# Side-chain replacements in an antibody Fv against a CARD domain-containing protein

A leucine on a helix of the CARD domain-containing protein from Astyanax mexicanus sits beneath a cluster of hydrophobic side chains from the starting antibody Fv. The heavy chain (HC) covers this leucine and its neighbours, while the light chain (LC) meets aspartates near the end of the target sequence, which may represent just one domain of the protein. All structures here are models, and the binding effects estimated from them have not been tested by experiment.

Target sequence: KILKPGPERSLPMKTVWFVTTHRNALIKGVSLVNPIADDLNELIGEEKYSIITECKTPQKQMRKIYSFLCGGQEIKRKFYESLLRHKPHLVADLTGAD

Starting design: VH: QVQLVQSGAEVKKPGASVKVSCKASGYTFTGYLINWVRQATGQGLEWMGWIFPGFGITGYAQKFQGRVTMTRNTSISTAYMELSSLRSEDTAVYYCARSDLFAPGKAMDYWGQGTTVTVSS VL: QSVLTQPPSVSAAPGQKVTISCSGSSSNIGRYYVSWYQQLPGTAPKLLIYDNSKRPSGIPDRFSGSKSGTSATLGITGLQTGDEADYYCGTRDSSLGTLGVFGGGTKLTVL

Binder residues carry the prefix HC or LC, and unprefixed residues belong to the target. Numbering runs sequentially along each chain and follows no antibody scheme. Each mutant is made from and compared with the current lead, initially the starting design.

## 1. HC Y32->M and HC K106->V

HC Y32 in CDR-H1 grazes P7, while HC K106 in CDR-H3 lies against A92 and hydrogen-bonds to T95. Replacing them with methionine and valine is predicted to weaken binding greatly. The mutant cannot be placed reliably on the target. Valine may be too short to reach A92, although the two replacements are not separated.

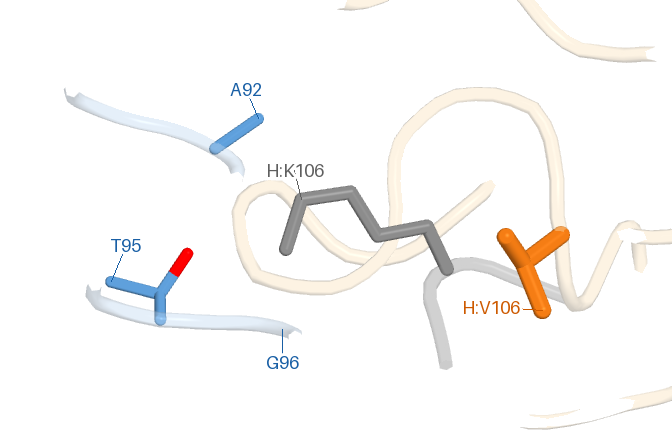
HC K106->V is laid onto the earlier design's pose near A92, T95 and G96, with the old side chain gray, the new one orange and target residues blue. These views use one predicted model apiece and draw its polar contacts as dashes; the text counts only contacts that most of the models share.

## 2. HC D100->Q and LC N52->H

HC D100 in CDR-H3 lightly touches K14, and LC N52 in CDR-L2 hydrogen-bonds to D98. With glutamine and histidine in their places, predicted binding is much weaker. No dependable pose emerges. Removing a negative charge near K14 or disturbing the bond to D98 could be responsible.

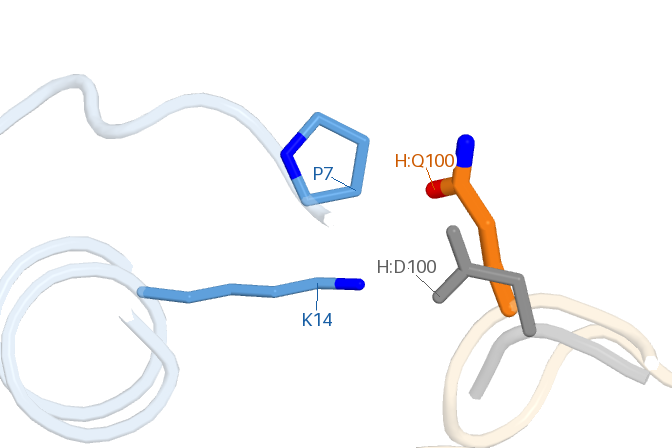
HC D100->Q is shown with target P7 and K14.

## 3. HC F52->L and HC L101->I

HC F52 in CDR-H2 rests against L11 and L84, and HC L101 in CDR-H3 also meets L84. The change to leucine and isoleucine is predicted to weaken binding. The new contacts are uncertain, but both replacements remain hydrophobic, which suggests that shape matters around L84.

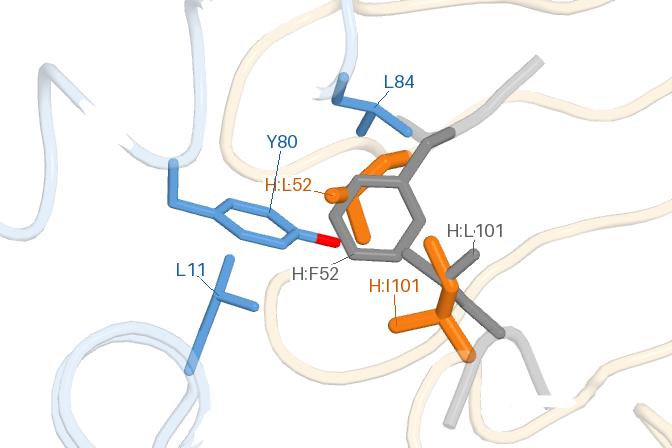
HC F52->L and HC L101->I appear beside target L11, Y80 and L84.

## 4. HC W50->I and LC R31->H

HC W50 in CDR-H2 spans L84 and P88, while LC R31 in CDR-L1 forms a salt bridge with D93. This pair of replacements is predicted to weaken binding. The Fv shifts, HC I50 has no stable partner, and LC H31 makes a backbone-to-backbone hydrogen bond with D98. HC F52 also loses L11, and HC I57 loses L84. The new bond probably cannot make up for the lost packing and charge pairing.

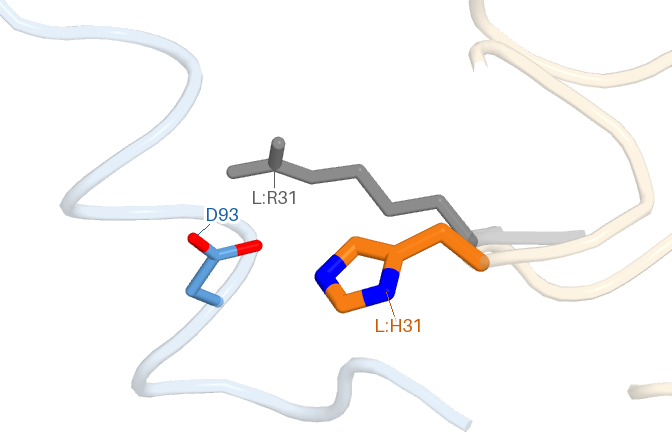
LC R31->H is shown near target D93, with the old binder laid onto the new pose.

## 5. LC Y32->R and LC R92->F

LC Y32 in CDR-L1 touches and hydrogen-bonds to D93. LC R92 in CDR-L3 forms a salt bridge with the same aspartate, lies against A92 and hydrogen-bonds to the A92 backbone. A large loss of binding is predicted for the mutant, whose pose is unresolved. Phenylalanine cannot supply those polar bonds, and an arginine on another loop may be poorly placed to restore them.

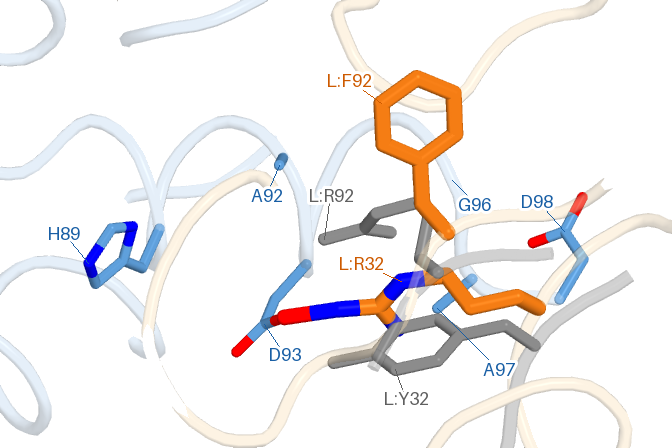
LC Y32->R and LC R92->F are drawn with target residues including H89, A92, D93 and D98.

## 6. HC Y32->K and HC K106->W

Lysine replaces HC Y32, which skims P7, and tryptophan replaces HC K106, the partner of A92 and T95. The mutant is predicted to strengthen binding and becomes the current lead, carrying both replacements forward. HC W106 lies against A92 without the hydrogen bond to T95, and HC K32 makes no persistent contact. A broad ring may cover the small alanine better than lysine or valine does, though either replacement could contribute.

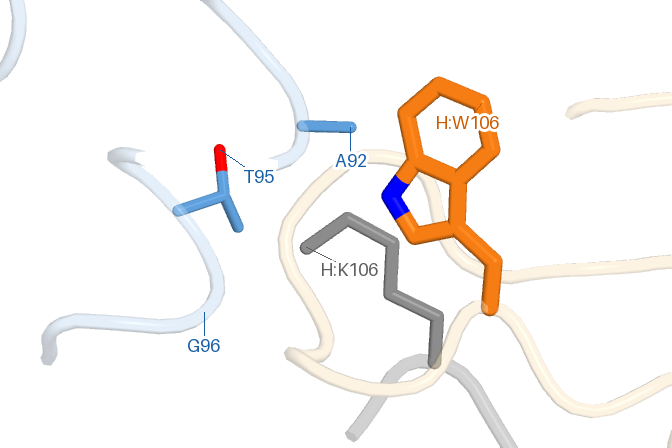
HC K106->W is shown beside target A92, T95 and G96.

## 7. HC F55->R and LC R92->Y

In the current lead, HC F55 in CDR-H2 contacts L11, Y80, E81 and L84, while LC R92 touches A92 and pairs with D93. Arginine and tyrosine here are predicted to weaken binding sharply.

HC R55 forms a salt bridge with E81 but leaves the hydrophobic residues. LC Y92 keeps A92 and hydrogen-bonds to the H89 backbone, without the bridge to D93. Elsewhere, LC Y32 gains packing against D93, while HC P104 loses G96 and LC L99 loses H89. The new polar bonds appear to be a poor exchange for the original packing and salt bridge.

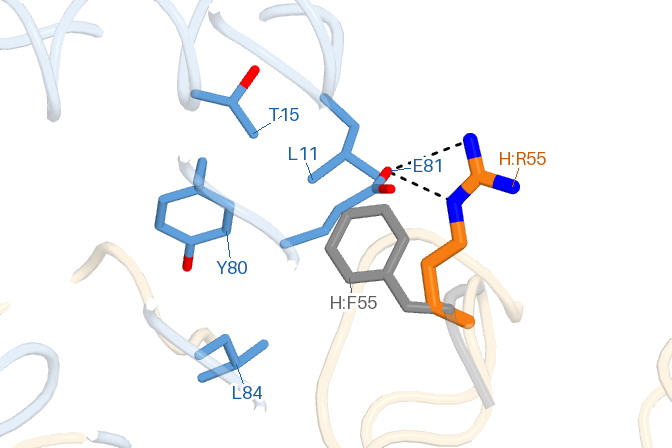
HC F55->R appears with target L11, T15, Y80, E81 and L84.

## 8. HC F102->S and LC R31->Y

HC F102 in CDR-H3 sits among L11, K14 and Y80, and LC R31 pairs with D93. Predicted binding falls steeply with serine and tyrosine at these positions. The pose is uncertain, but serine lacks the ring's nonpolar surface and tyrosine lacks arginine's charge, so both chains may lose some hold.

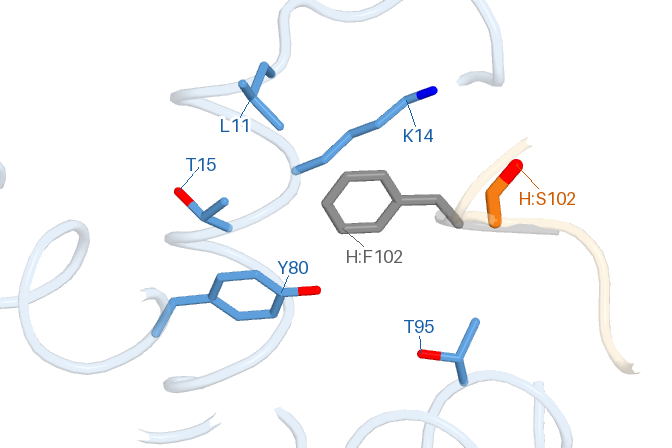
HC F102->S is laid onto the earlier design's pose among target L11, K14, T15, Y80 and T95.

## 9. HC F55->Y and HC I57->L

HC F55 meets L11, Y80, E81 and L84, and its CDR-H2 neighbour HC I57 meets E81, L84 and R85. Together, the replacements are predicted to weaken binding. HC Y55 no longer contacts L84 and HC L57 no longer contacts E81, although LC Y32 gains packing against D93. The altered branching of leucine may change how these neighbours fit along the helix.

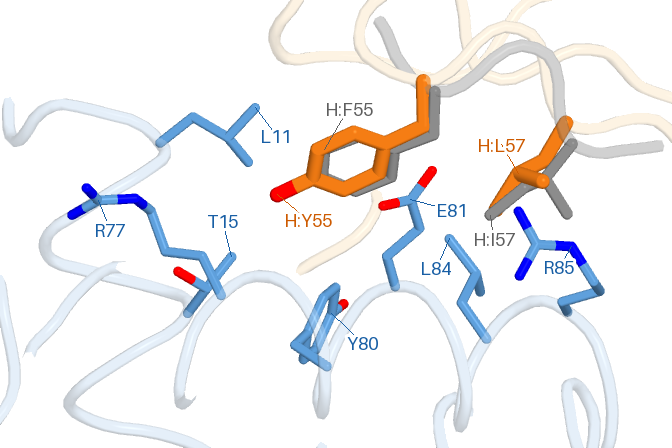
HC F55->Y and HC I57->L are shown with target residues including L11, Y80, E81, L84 and R85.

## 10. HC T30->L and LC D93->N

HC T30 in CDR-H1 only brushes L11, and the binder's own LC D93 in CDR-L3 has no regular target partner. Predicted binding is essentially unchanged, and neither replacement is kept. HC L30 remains at the fringe of L11. LC Y33 loses G96, LC R92 loses its salt bridge to target D93, and the LC G97 backbone loses its hydrogen bond to H89. The contacts do not explain why these losses are tolerated.

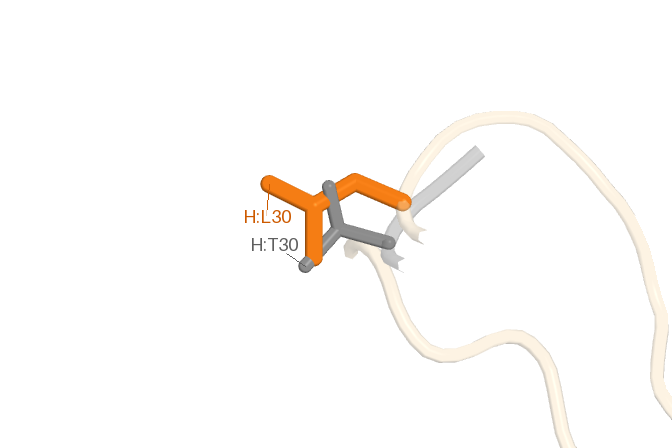
HC T30->L is shown with no target residue near enough to be drawn.

## 11. HC G31->D and LC L99->W

HC G31 in CDR-H1 makes no consistent contact, and LC L99 in CDR-L3 rests against H89. Aspartate and tryptophan are predicted to strengthen binding, and both join the current lead. LC W99 covers P88 as well as H89, HC D31 grazes L11, and HC F55 loses its contact with L11. Aromatic rings often pack well against proline and histidine, which offers a plausible reason, although the tryptophan is not tested alone.

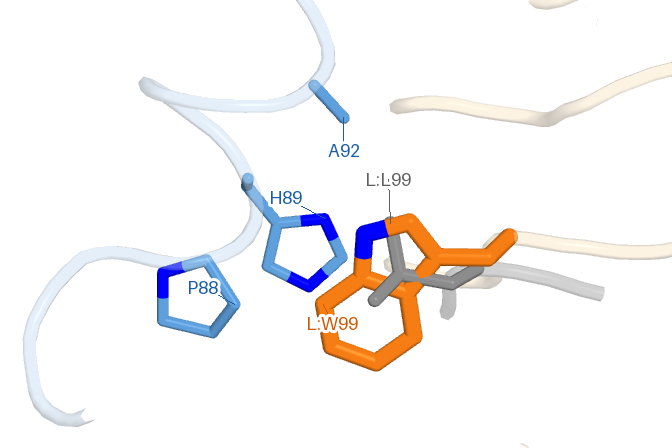
LC L99->W is drawn beside target P88, H89 and A92.

## 12. HC F55->I and HC P104->T

HC F55 now lies across Y80, E81 and L84, while HC P104 in CDR-H3 skims T95 and G96. The mutant is predicted to bind far more weakly. It has no trustworthy pose. Isoleucine may fit the helix less well than a flat ring, and removing proline may loosen CDR-H3.

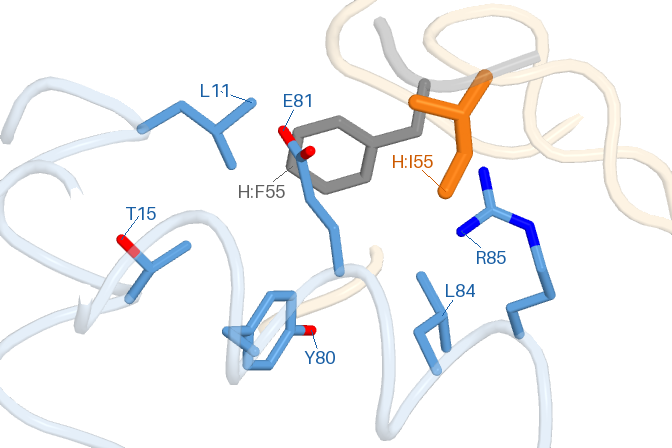
HC F55->I appears among target residues including Y80, E81, L84 and R85.

## 13. HC F102->L and HC P104->V

Both positions lie in CDR-H3, where HC F102 contacts L11, K14, T15 and Y80, and HC P104 lightly meets T95 and G96. Leucine and valine are predicted to weaken binding severely. The new contacts cannot be assigned with confidence. Hydrophobicity alone seems insufficient in this loop, which may need the aromatic ring, the proline's rigidity or both.

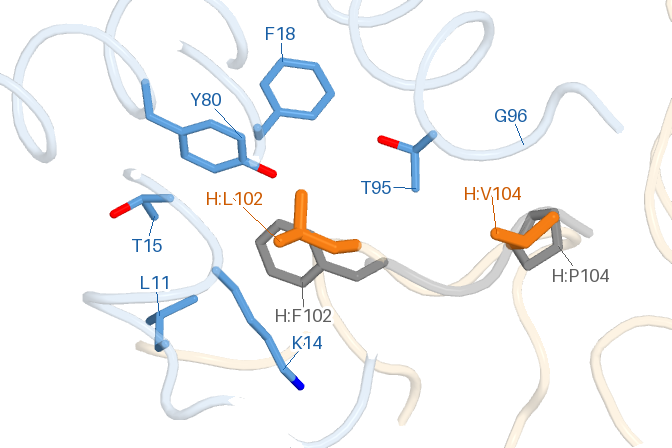
HC F102->L and HC P104->V are shown with target residues including L11, K14, Y80, T95 and G96.

## 14. HC F102->N and HC Y110->W

Asparagine replaces HC F102 amid L11, K14, T15 and Y80, and tryptophan replaces HC Y110, a CDR-H3 residue with no lasting target contact. Much weaker binding is predicted.

In a shifted pose, HC N102 retains only K14 and HC W110 finds no partner. HC W50 loses P88, HC F52 loses L11, HC F55 trades Y80 for R85, and LC Y32 picks up G96 and A97. A small polar amide probably cannot seat the loop in this largely nonpolar site, letting the rest of the interface slide.

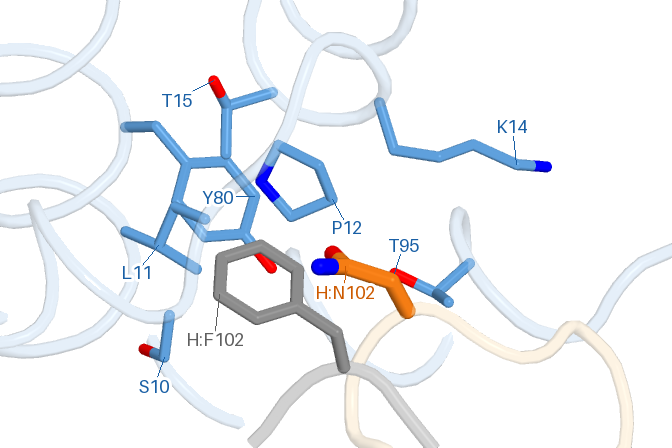
HC F102->N is drawn with target residues including L11, K14, T15 and Y80.

## 15. HC F55->Y and HC Y110->W

HC F55 contacts Y80, E81 and L84, whereas HC Y110 does not steadily engage the target. The replacements are predicted to leave binding about the same, so the current lead stands. HC Y55 keeps the same partners, and HC W110 gains none. An added hydroxyl seems tolerable when the ring remains. This points toward HC I57->L as the liability in mutant 9, although that mutant derives from an earlier lead.

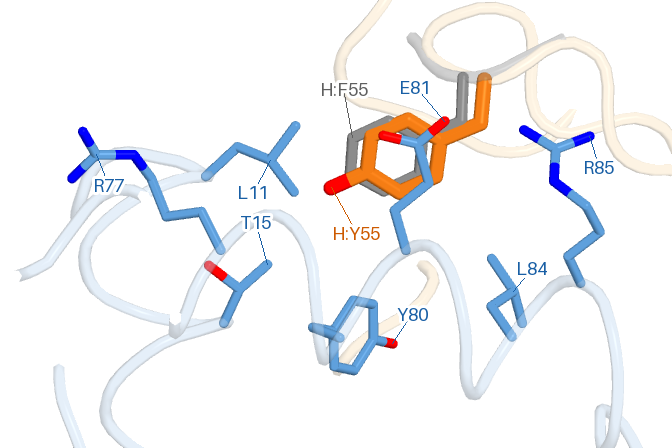
HC F55->Y appears beside target residues including R77, Y80, E81 and L84.

## 16. HC F52->Y and HC F102->W

HC F52 touches L11, which HC F102 also contacts along with K14, T15 and Y80. Enlarging both side chains is predicted to weaken binding greatly. HC Y52 adds L84, HC W102 adds F18 and T95, and HC F55 regains L11. However, HC W50 loses P88, HC F55 loses L84, and HC L101 loses Y80. The extra bulk may win local contacts by prying neighbouring side chains away from the target.

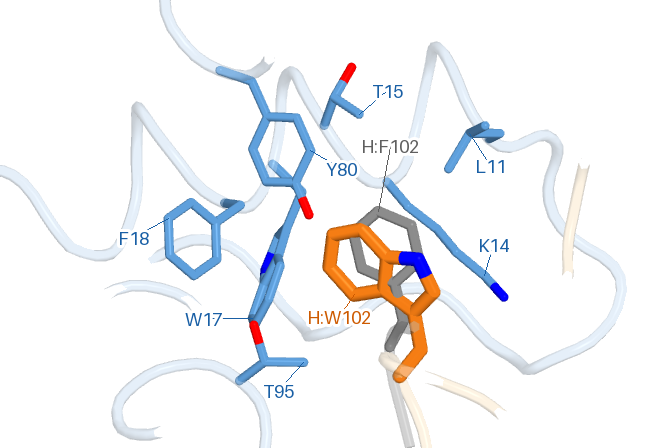
HC F102->W is shown among target residues including L11, K14, T15, F18, Y80 and T95.

## 17. LC S57->F and LC W99->M

LC S57 in CDR-L2 has no stable target partner, while LC W99 covers P88 and H89. The prediction for phenylalanine and methionine is weaker binding. LC F57 stays unengaged, and LC M99 keeps P88 and H89 while adding A92, so the contacts alone do not account for the result. A flexible chain may cover this patch less effectively than a rigid ring.

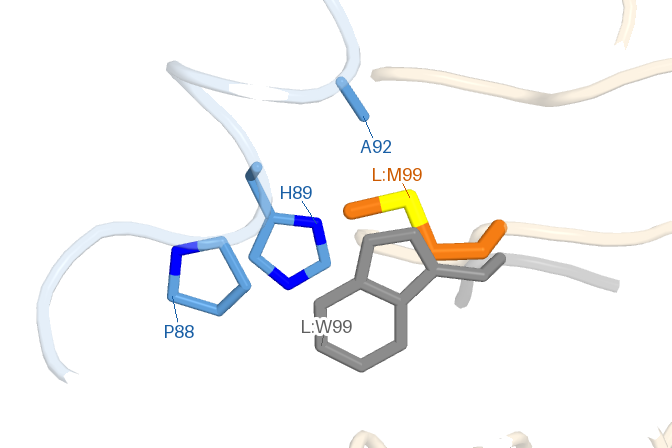
LC W99->M is drawn with target P88, H89 and A92.

## 18. HC K32->H and HC F102->T

HC K32 lies near the like charge of K14, and HC F102 nestles against L11, K14, T15 and Y80. Histidine and threonine are predicted to weaken binding by a wide margin. The mutant's placement is unreliable. Any relief of charge repulsion is probably outweighed by loss of the ring, in keeping with the other mutants that shrink HC F102.

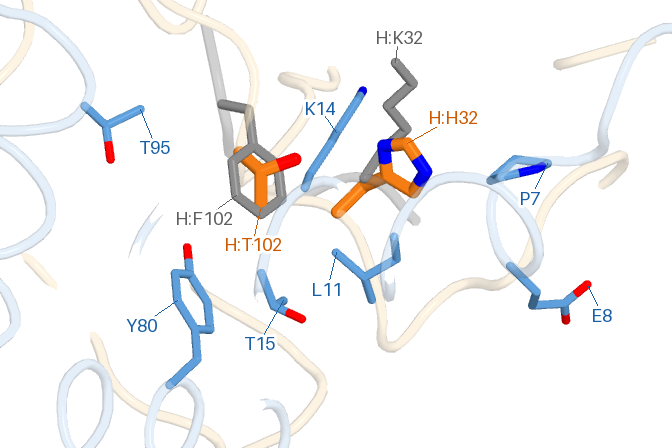
HC K32->H and HC F102->T appear with target residues including P7, E8, L11, K14 and Y80.

## The final design and what the target favors

The best design overall is mutant 11, which carries HC G31->D, HC Y32->K, HC K106->W and LC L99->W. It is predicted to bind much more strongly than the starting design, and its interface is modelled with confidence.

Final design: VH: QVQLVQSGAEVKKPGASVKVSCKASGYTFTDKLINWVRQATGQGLEWMGWIFPGFGITGYAQKFQGRVTMTRNTSISTAYMELSSLRSEDTAVYYCARSDLFAPGWAMDYWGQGTTVTVSS VL: QSVLTQPPSVSAAPGQKVTISCSGSSSNIGRYYVSWYQQLPGTAPKLLIYDNSKRPSGIPDRFSGSKSGTSATLGITGLQTGDEADYYCGTRDSSLGTWGVFGGGTKLTVL

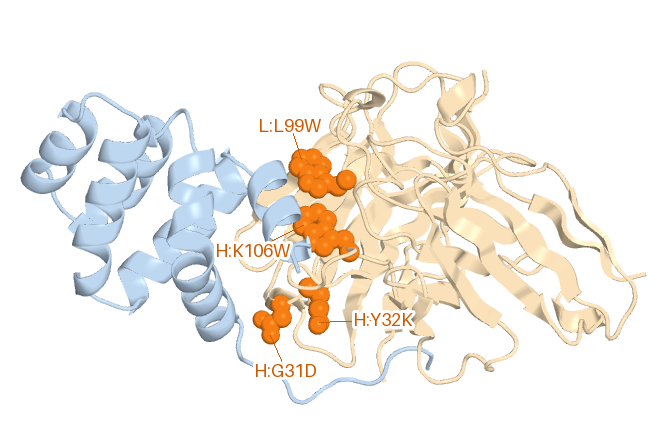
The whole final complex is shown with the target pale blue, the binder pale orange and the side chains that differ from the start as orange spheres.

The predictions favor a closely fitted hydrophobic surface over L11, Y80 and L84, built from HC W50, HC F52, HC F55, HC I57, HC L101 and HC F102. Phenylalanine appears best suited to HC position 102: every mutant with a smaller, more polar or larger residue there is predicted to bind far more weakly, though each carries a second replacement. HC position 55 seems to need a ring and accepts phenylalanine or tyrosine.

Further along the target, the predictions favor tryptophan at HC position 106 against A92 and at LC position 99 over P88 and H89, with the caveat that each arrives alongside a CDR-H1 replacement. Target D93 is best served by the positive charges of LC R31 and LC R92 and a hydrogen bond from LC Y32.

The models argue against exchanging interface rings for aliphatic or small polar side chains, removing the arginines around D93, or crowding the site near L11. HC P104 may also be worth preserving for loop shape. An added salt bridge or a wider reach is not expected to help when it comes at the cost of the surrounding packing.